User: How does this 64-residue minibinder sit on its target, the putative ribosomal N-acetyltransferase YdaF from Calidithermus roseus?

Target: MEVGGKAVGWIALLVDWQNQIAEIATWLGRPYWSSGVNREAKSLVLDYGFGSLNLQRIESITHVENIKAQRGLEKLGFVREGVLRRYRKVKGWHWDMVMYSLLPEEWWQRQGS

Starting design: SRLRRRFRRVVRQNRRVQRRLGITPESRSPRRGRYPVLAIPLSALDEDLSDAEIEAAIAEILEN

Here is the predicted structure of the unmutated complex.
């Protein structure tokens, strides 16, 4: 959906209630690629997920070649766990993805330090 | 801050729309057991969006 020249982009928190874990997922239109709004919005989602939803782990998965996304996650304090081979199918191709994760105590320590 | 206040507003809006759609915290997705508790268009942090616009964002996330 596009609204009056404003880029279509979103942040989602996809929760597995049984295990109290979630994935933070983003899709950014071009105007938001370099925007500080993306980082600040992710921080608010993390505050919400760990604080209000009491999640025990939040993960993010990105393409192995998407170095900018990987650096952004690392700046937020996410820990690289490894490569998930052929994890996502896109238009008939299976892409290798990188798994990043963040635990609540790591987030709170980063916010309180 | 203004961003934090707007974030809280859109979170409440998101919950209301999801409730209307029958998406609940106790529901499980057959595919991965995960549900979009938040589905926030980034433009919602700059301006108010209608419930229909939030619903469209949720639908897009569920399809991707």
């Amino acid at each position: 959906m596009e609204v009056g020249g404003k880029a279509v982009g979103w942040i989602a928190l996809l929760v597995d209630w049984q295990n109290q874990i979630a994935e933070i997922a983003t899709w950014l239109g071009r105007p938001y690629w370099s925007s500080g709004v993306n980082r600040e919005a992710k921080s608010l989602v993390l505050d919400y997920g760990f604080g209000s939803l009491n999640l025990q782990r939040i993960e993010s998965i990105t393409h192995v070649e998407n170095i900018k996304a990987q650096r952004g996650l690392e700046k937020l304090g996410f820990v690289r766990e490894g490569v998930l081979r052929r994890y996502r199918k896109v238009k008939g191709w299976h892409w290798d993805m990188v798994m990043y994760s963040l635990l609540p105590e790591e987030w709170w320590q980063r916010q309180g330090s | 801050s203004r961003l934090r206040r707007r974030f809280r507003r859109v979170v409440r809006q998101n919950r209301r729309v999801q409730r209307r759609l029958g998406i609940t915290p106790e529901s499980r997705s057959p595919r991965r057991g995960r549900y979009p508790v938040l589905a926030i268009p980034l433009s919602a942090l700059d301006e108010d969006l209608s419930d229909a616009e939030i619903e469209a964002a949720i639908a897009e996330i569920l399809e991707n």

Reply: All structures and binding outcomes here are computational estimates, not measurements. The binder lays its strand alongside a target strand, with Y35, V37, L38, I40 and the nearby L42 making backbone hydrogen bonds along target V15, L13, I11 and G9. Its first helix rests L3, R4, F7 and V11 against the target helix bearing E40, L44, V45 and Y48. From a binder loop, R34 forms salt bridges with target E23 and E59. This design is our first baseline.

User: Is the L42I variant predicted to bind worse than the baseline?

Reply: No, about the same, so L42 stays. In the binder's second helix, isoleucine keeps the backbone bond to target G9 and the packing on G9, I11 and L28, while trading Y32 for W10. Either hydrophobic shape seems to fit.

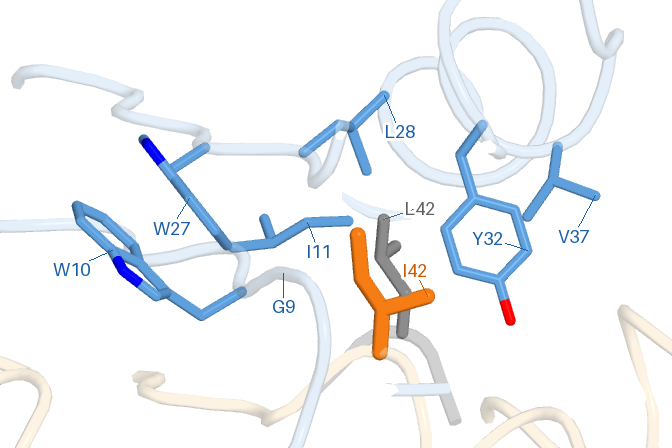
L42I is shown with the old side chain gray, the new one orange and target residues blue, including G9, W10, I11, L28 and Y32. Here and below, any dashes link polar atoms that lie close in one sampled model; the text follows the consensus of the predictions, so the two can differ.

User: True or false: with E26R, predicted binding falls below the baseline.

Reply: False; it is about level, and the swap is set aside. Neither side chain at this loop position keeps in contact with the target, which may be why reversing the charge matters little.

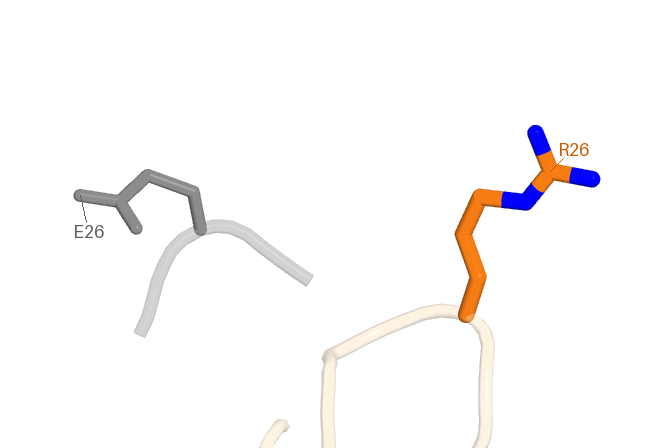
E26R is shown with the old binder overlaid on the new pose and no target residue near enough to draw.

User: Which better describes F7G, a stronger or weaker predicted binder?

Reply: A far weaker one. F7 reaches from the first helix to target L44, V45 and Y48, and with glycine the binder cannot be placed reliably. Removing the ring probably empties a hydrophobic contact, and glycine may also loosen the helix.

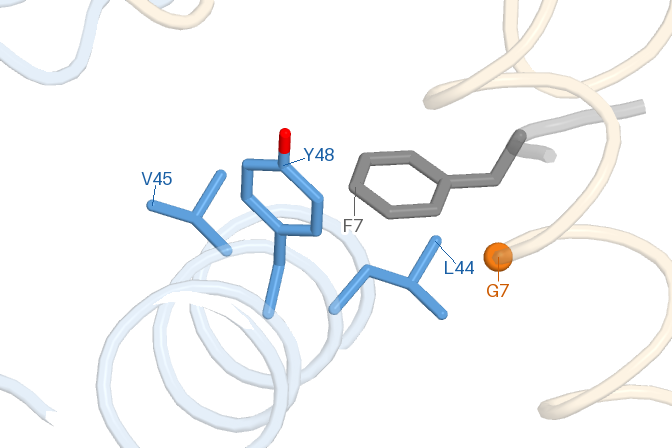
F7G is shown beside target L44, V45 and Y48.

User: Is R4K+L38K worse at binding than the baseline?

Reply: Yes, it is predicted to be far worse. In the baseline, helix residue R4 touches target L44, while strand residue L38 pairs with target L13 and rests on V45 and Y48. The variant has no dependable pose. A charge at the hydrophobic position 38 is a plausible cause, but the swaps are not tested separately.

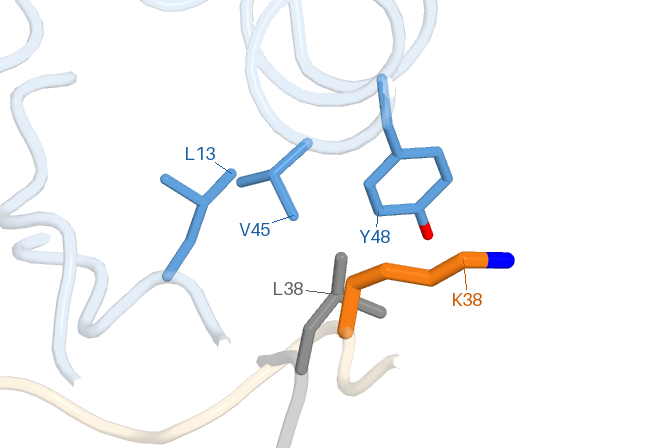
The L38K swap is shown with target L13, V45 and Y48.

User: True or false: D46E binds less well than the baseline.

Reply: False; it is predicted to bind better and becomes the baseline. In the second helix, aspartate grazes target Y32, while the longer glutamate also brushes target V37. Elsewhere, binder Y35 gains packing on target W17, and binder L45 on target A41. The benefit may come from this broader settling of the interface.

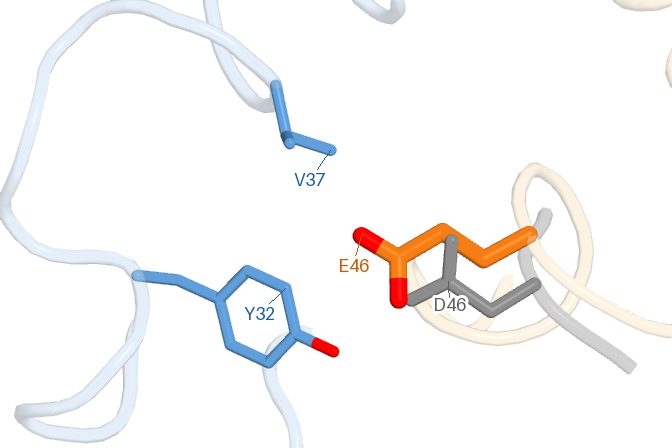
D46E is shown near target Y32 and V37.

User: Is R34P+A39S a stronger binder or a weaker one?

Reply: Much weaker, by prediction. Proline in the loop loses the salt bridges to target E23 and E59 and the packing on L14 and V15, keeping only D16. Binder Y35 also leaves target W17. Strand position 39 skims target I11 and A12 either way. The lost charge pairs look the likelier cause, though the double swap cannot establish that.

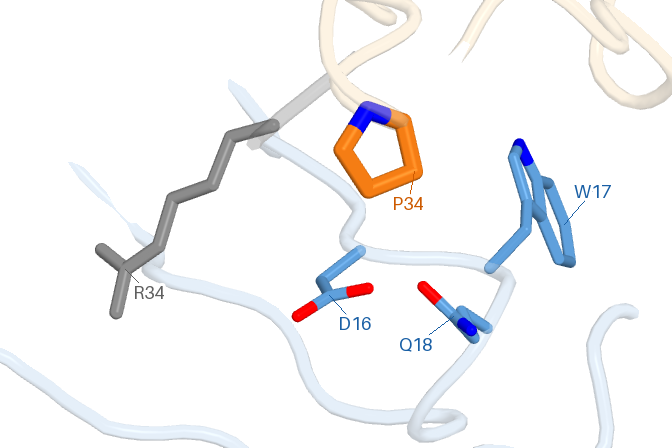
R34P is shown near target D16, W17 and Q18, with the old binder overlaid on the new pose.

User: Does I40R bind worse than the baseline?

Reply: Yes, computed binding is far worse. I40 in the strand both hydrogen-bonds to target I11 through the backbone and packs against it. With arginine, no trustworthy pose emerges, suggesting that a long, charged side chain fits poorly in this nonpolar spot.

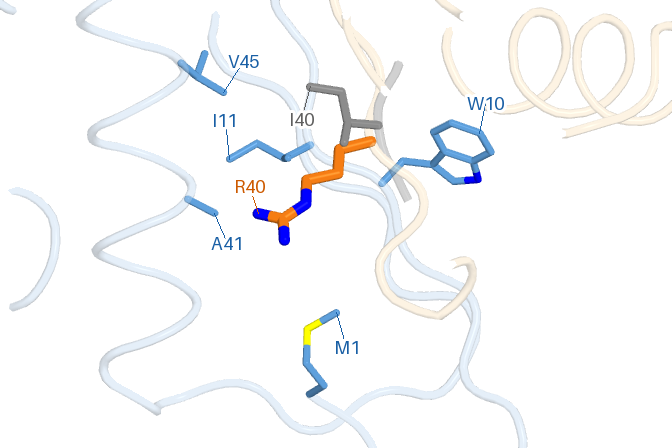
I40R is shown among target M1, W10, I11, A41 and V45.

User: True or false: L38T weakens predicted binding.

Reply: True. Leucine packs against target L13, V45 and Y48. Threonine still hydrogen-bonds to the L13 backbone, but packs only on Y48. Being shorter and more polar, it probably covers this hydrophobic patch less well.

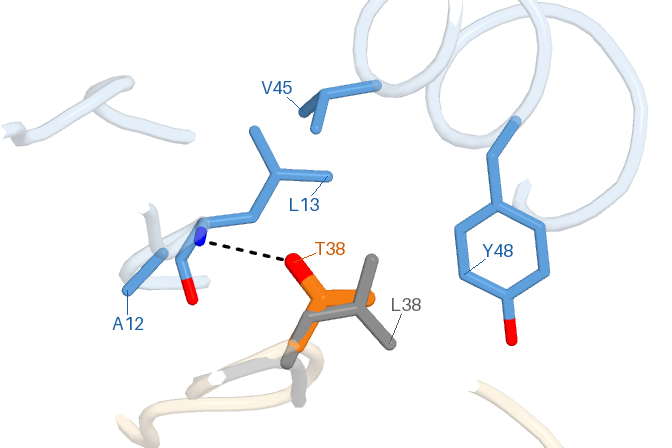
L38T is shown with target A12, L13, V45 and Y48.

User: Which describes V11N, stronger or weaker?

Reply: Weaker, as modelled. This first-helix position still touches target Y48, but binder L38 loses its packing on target L13 and Y48. New contacts from binder V37 to target L53 and binder E60 to target M1 apparently do not compensate. The polar amide may disturb the hydrophobic cluster around Y48.

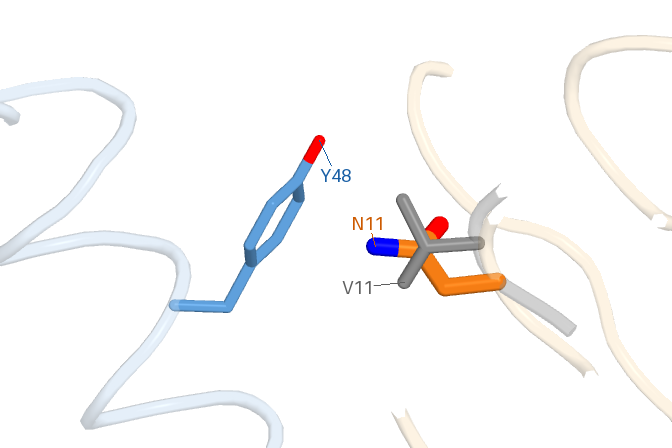
V11N is shown beside target Y48.

User: Is F7L worse than the baseline?

Reply: Yes, it is expected to bind less well. Leucine keeps target L44 but misses V45 and Y48. Binder Y35 and L38 also lose packing on target W17 and L13 respectively, while binder R31 gains target L14. The drop is milder than with glycine, suggesting that leucine fills part of the space the ring occupies.

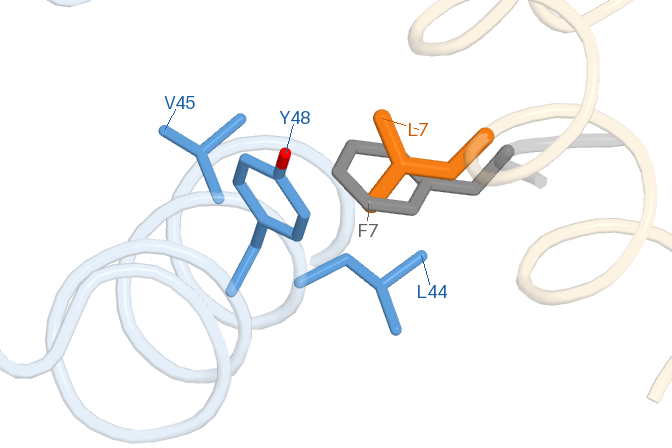
F7L is shown against target L44, V45 and Y48.

User: True or false: with L45V, the binder no longer matches the baseline.

Reply: True; predicted binding falls sharply. Leucine in the second helix reaches target A41, whereas valine makes no lasting target contact, and binder L38 loses target V45. Shorter reach and valine's lower preference for helices could both contribute.

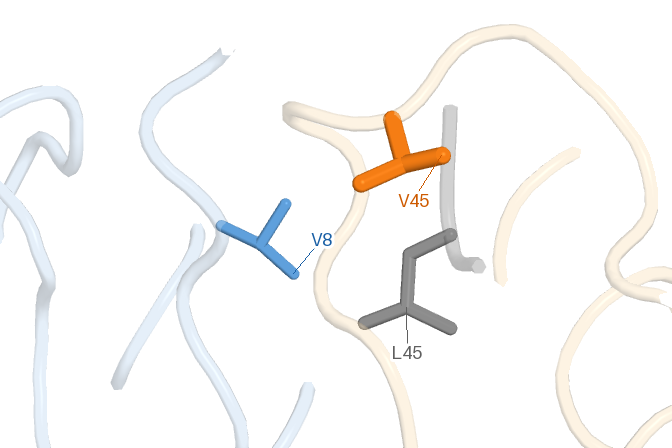
L45V is shown near target V8, with the old binder overlaid on the new pose.

User: Does L3I+P36I make a stronger binder or a weaker one?

Reply: A stronger one by prediction, so both swaps join D46E in the baseline. In the first helix, I3 keeps target E40 but drops L44. In the strand, proline only grazes target L13 and L14, whereas I36 packs on L14. Binder E60 gains target M1, and binder L38 loses target V45. Isoleucine generally suits a strand better than proline, but neither swap can be credited alone.

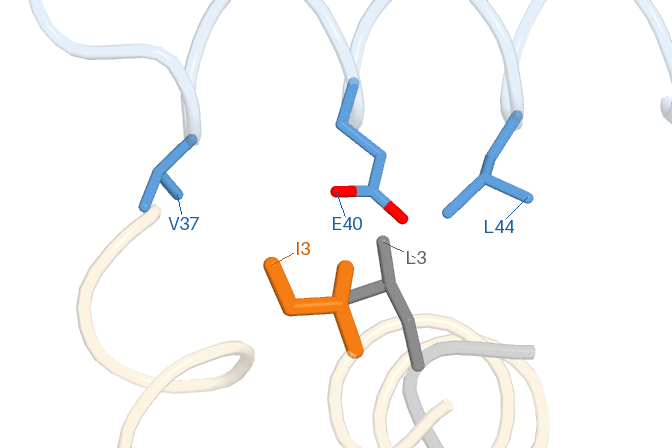
The L3I swap is shown with target V37, E40 and L44.

User: Is I36V worse than this new baseline?

Reply: No, its predicted binding is about equal, and I36 stays. Both side chains are beta-branched and lie against target L14, so isoleucine's extra carbon appears to add little.

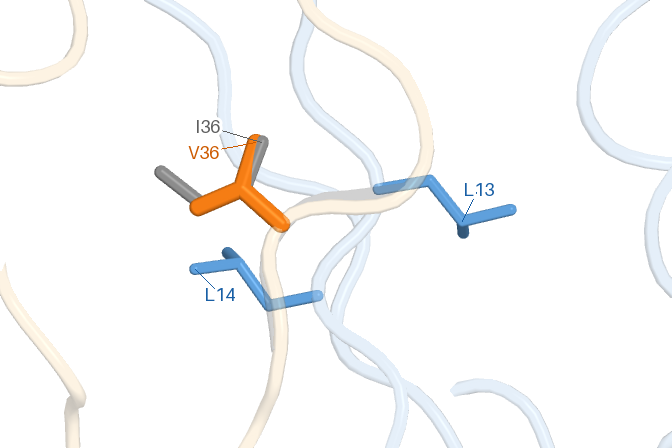
I36V is shown beside target L13 and L14.

User: True or false: I40E binds less well than the baseline.

Reply: True, and the predicted loss is large. The pose shifts, and position 40 trades its backbone bond with target I11 for bonding and packing at G9. Binder R34 loses target V15, D16 and the E23 salt bridge, while binder R34, Y35 and I36 pick up target W17, L14 and Y48 respectively. Together with I40R, this suggests that either charge is unwelcome here.

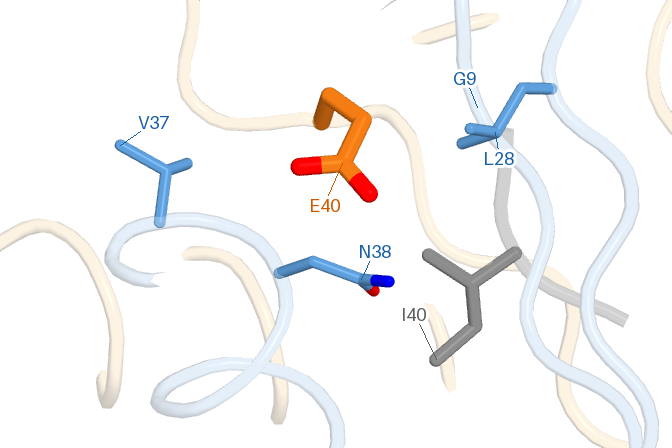
I40E is shown with target G9, L28, V37 and N38, with the old binder overlaid on the new pose.

User: Which fits R34P+L38P, stronger or weaker?

Reply: Far weaker in the prediction. P34 retains only target L14, losing both salt bridges. P38 still packs on target L13 and Y48, but the backbone bond to L13 is gone, consistent with proline's lack of an amide hydrogen. Binder V37 also loses target V15, and binder L42 and E46 lose their packing and hydrogen bond, respectively, with target Y32. Either proline could be costly.

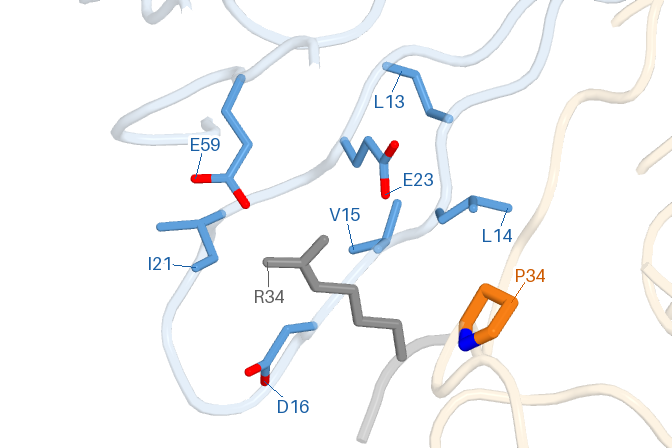
R34P is shown with target residues including L14, V15, D16, E23 and E59.

User: Is the binder's V37L variant worse than the baseline?

Reply: Yes, modelled binding is worse. Leucine preserves the backbone bond to target L13 and the packing on V15 and W17, and even adds L53, so the contacts do not explain the result. Valine's greater preference for strands is one possibility.

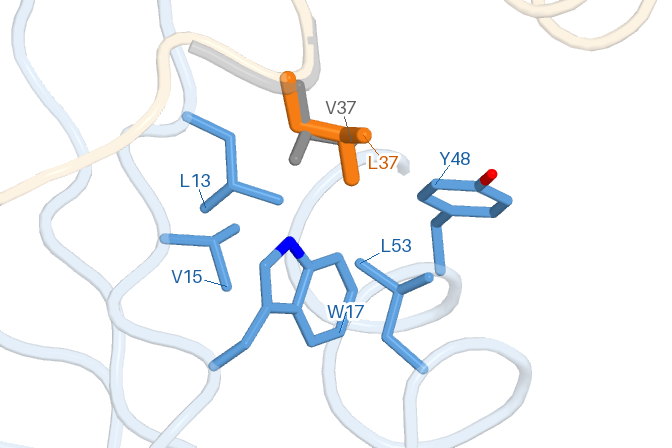
V37L is shown among target L13, V15, W17, Y48 and L53.

User: True or false: L38A lowers predicted binding.

Reply: True, by a wide margin. Alanine keeps the backbone bond to target L13 but loses the packing on L13 and Y48, although binder V37 now meets that tyrosine. Threonine keeps some packing and costs less, so side-chain bulk seems to matter beyond strand pairing.

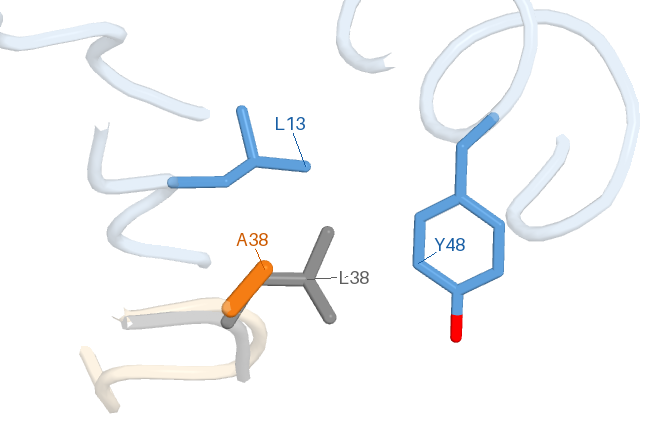
L38A is shown beside target L13 and Y48.

User: Is P25F stronger or weaker than the baseline?

Reply: It is predicted to be stronger, and it is kept. Both residues at this loop position only brush target W17. Binder Y35, L38 and E60 actually lose packing on target W17, L13 and M1 respectively, so the contacts leave the gain unexplained.

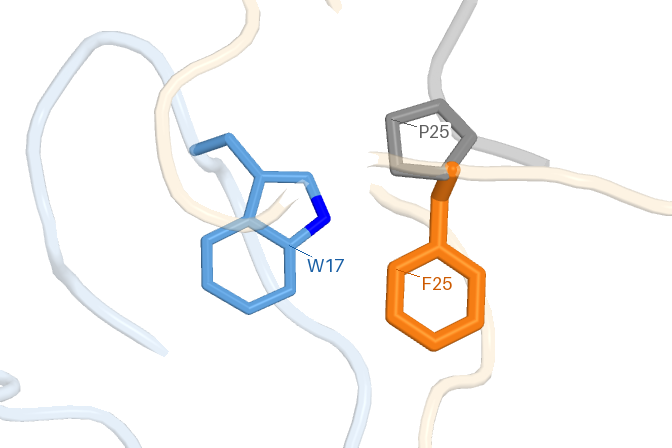
P25F is shown near target W17.

User: Which design is best overall?

Reply: The one carrying L3I+P25F+P36I+D46E. It is predicted to bind far better than the start, with a confidently modelled interface.

Final design: SRIRRRFRRVVRQNRRVQRRLGITFESRSPRRGRYIVLAIPLSALEEDLSDAEIEAAIAEILEN

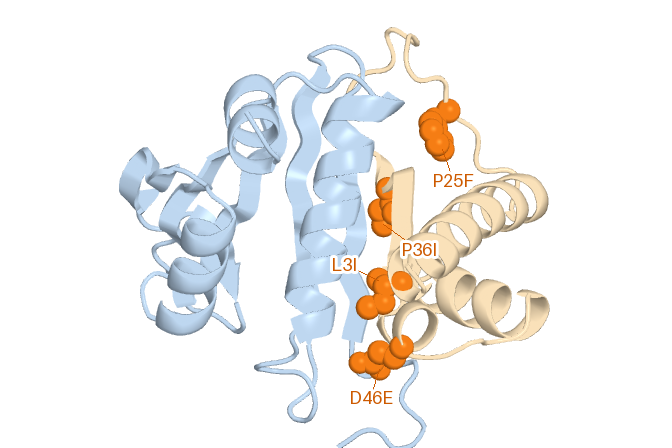
The final complex is shown with the target pale blue, the binder pale orange and the side chains changed by L3I+P25F+P36I+D46E as orange spheres.

User: What does this target want from a binder?

Reply: The predictions favor backbone pairing along target G9 to V15, supported by hydrophobic side chains. On the binder strand, that means isoleucine or valine at 36, valine at 37, leucine at 38 and isoleucine at 40, followed by leucine or isoleucine at 42. Against the target helix, they favor binder F7 for its broad ring, a nonpolar V11 beside target Y48, and binder L45 for its reach to target A41. Binder R34 supplies a positive charge for target E23 and E59, though it is only ever replaced alongside another swap. Glutamate at binder 46 and phenylalanine at 25 are also favored, for less clear reasons.

The predictions argue against charge at binder position 40, small or polar residues at 38, smaller side chains at 7 and 45, asparagine at 11 and leucine at 37. They also disfavor the combinations that put proline at 34 or 38, where the salt bridges and strand pairing are made.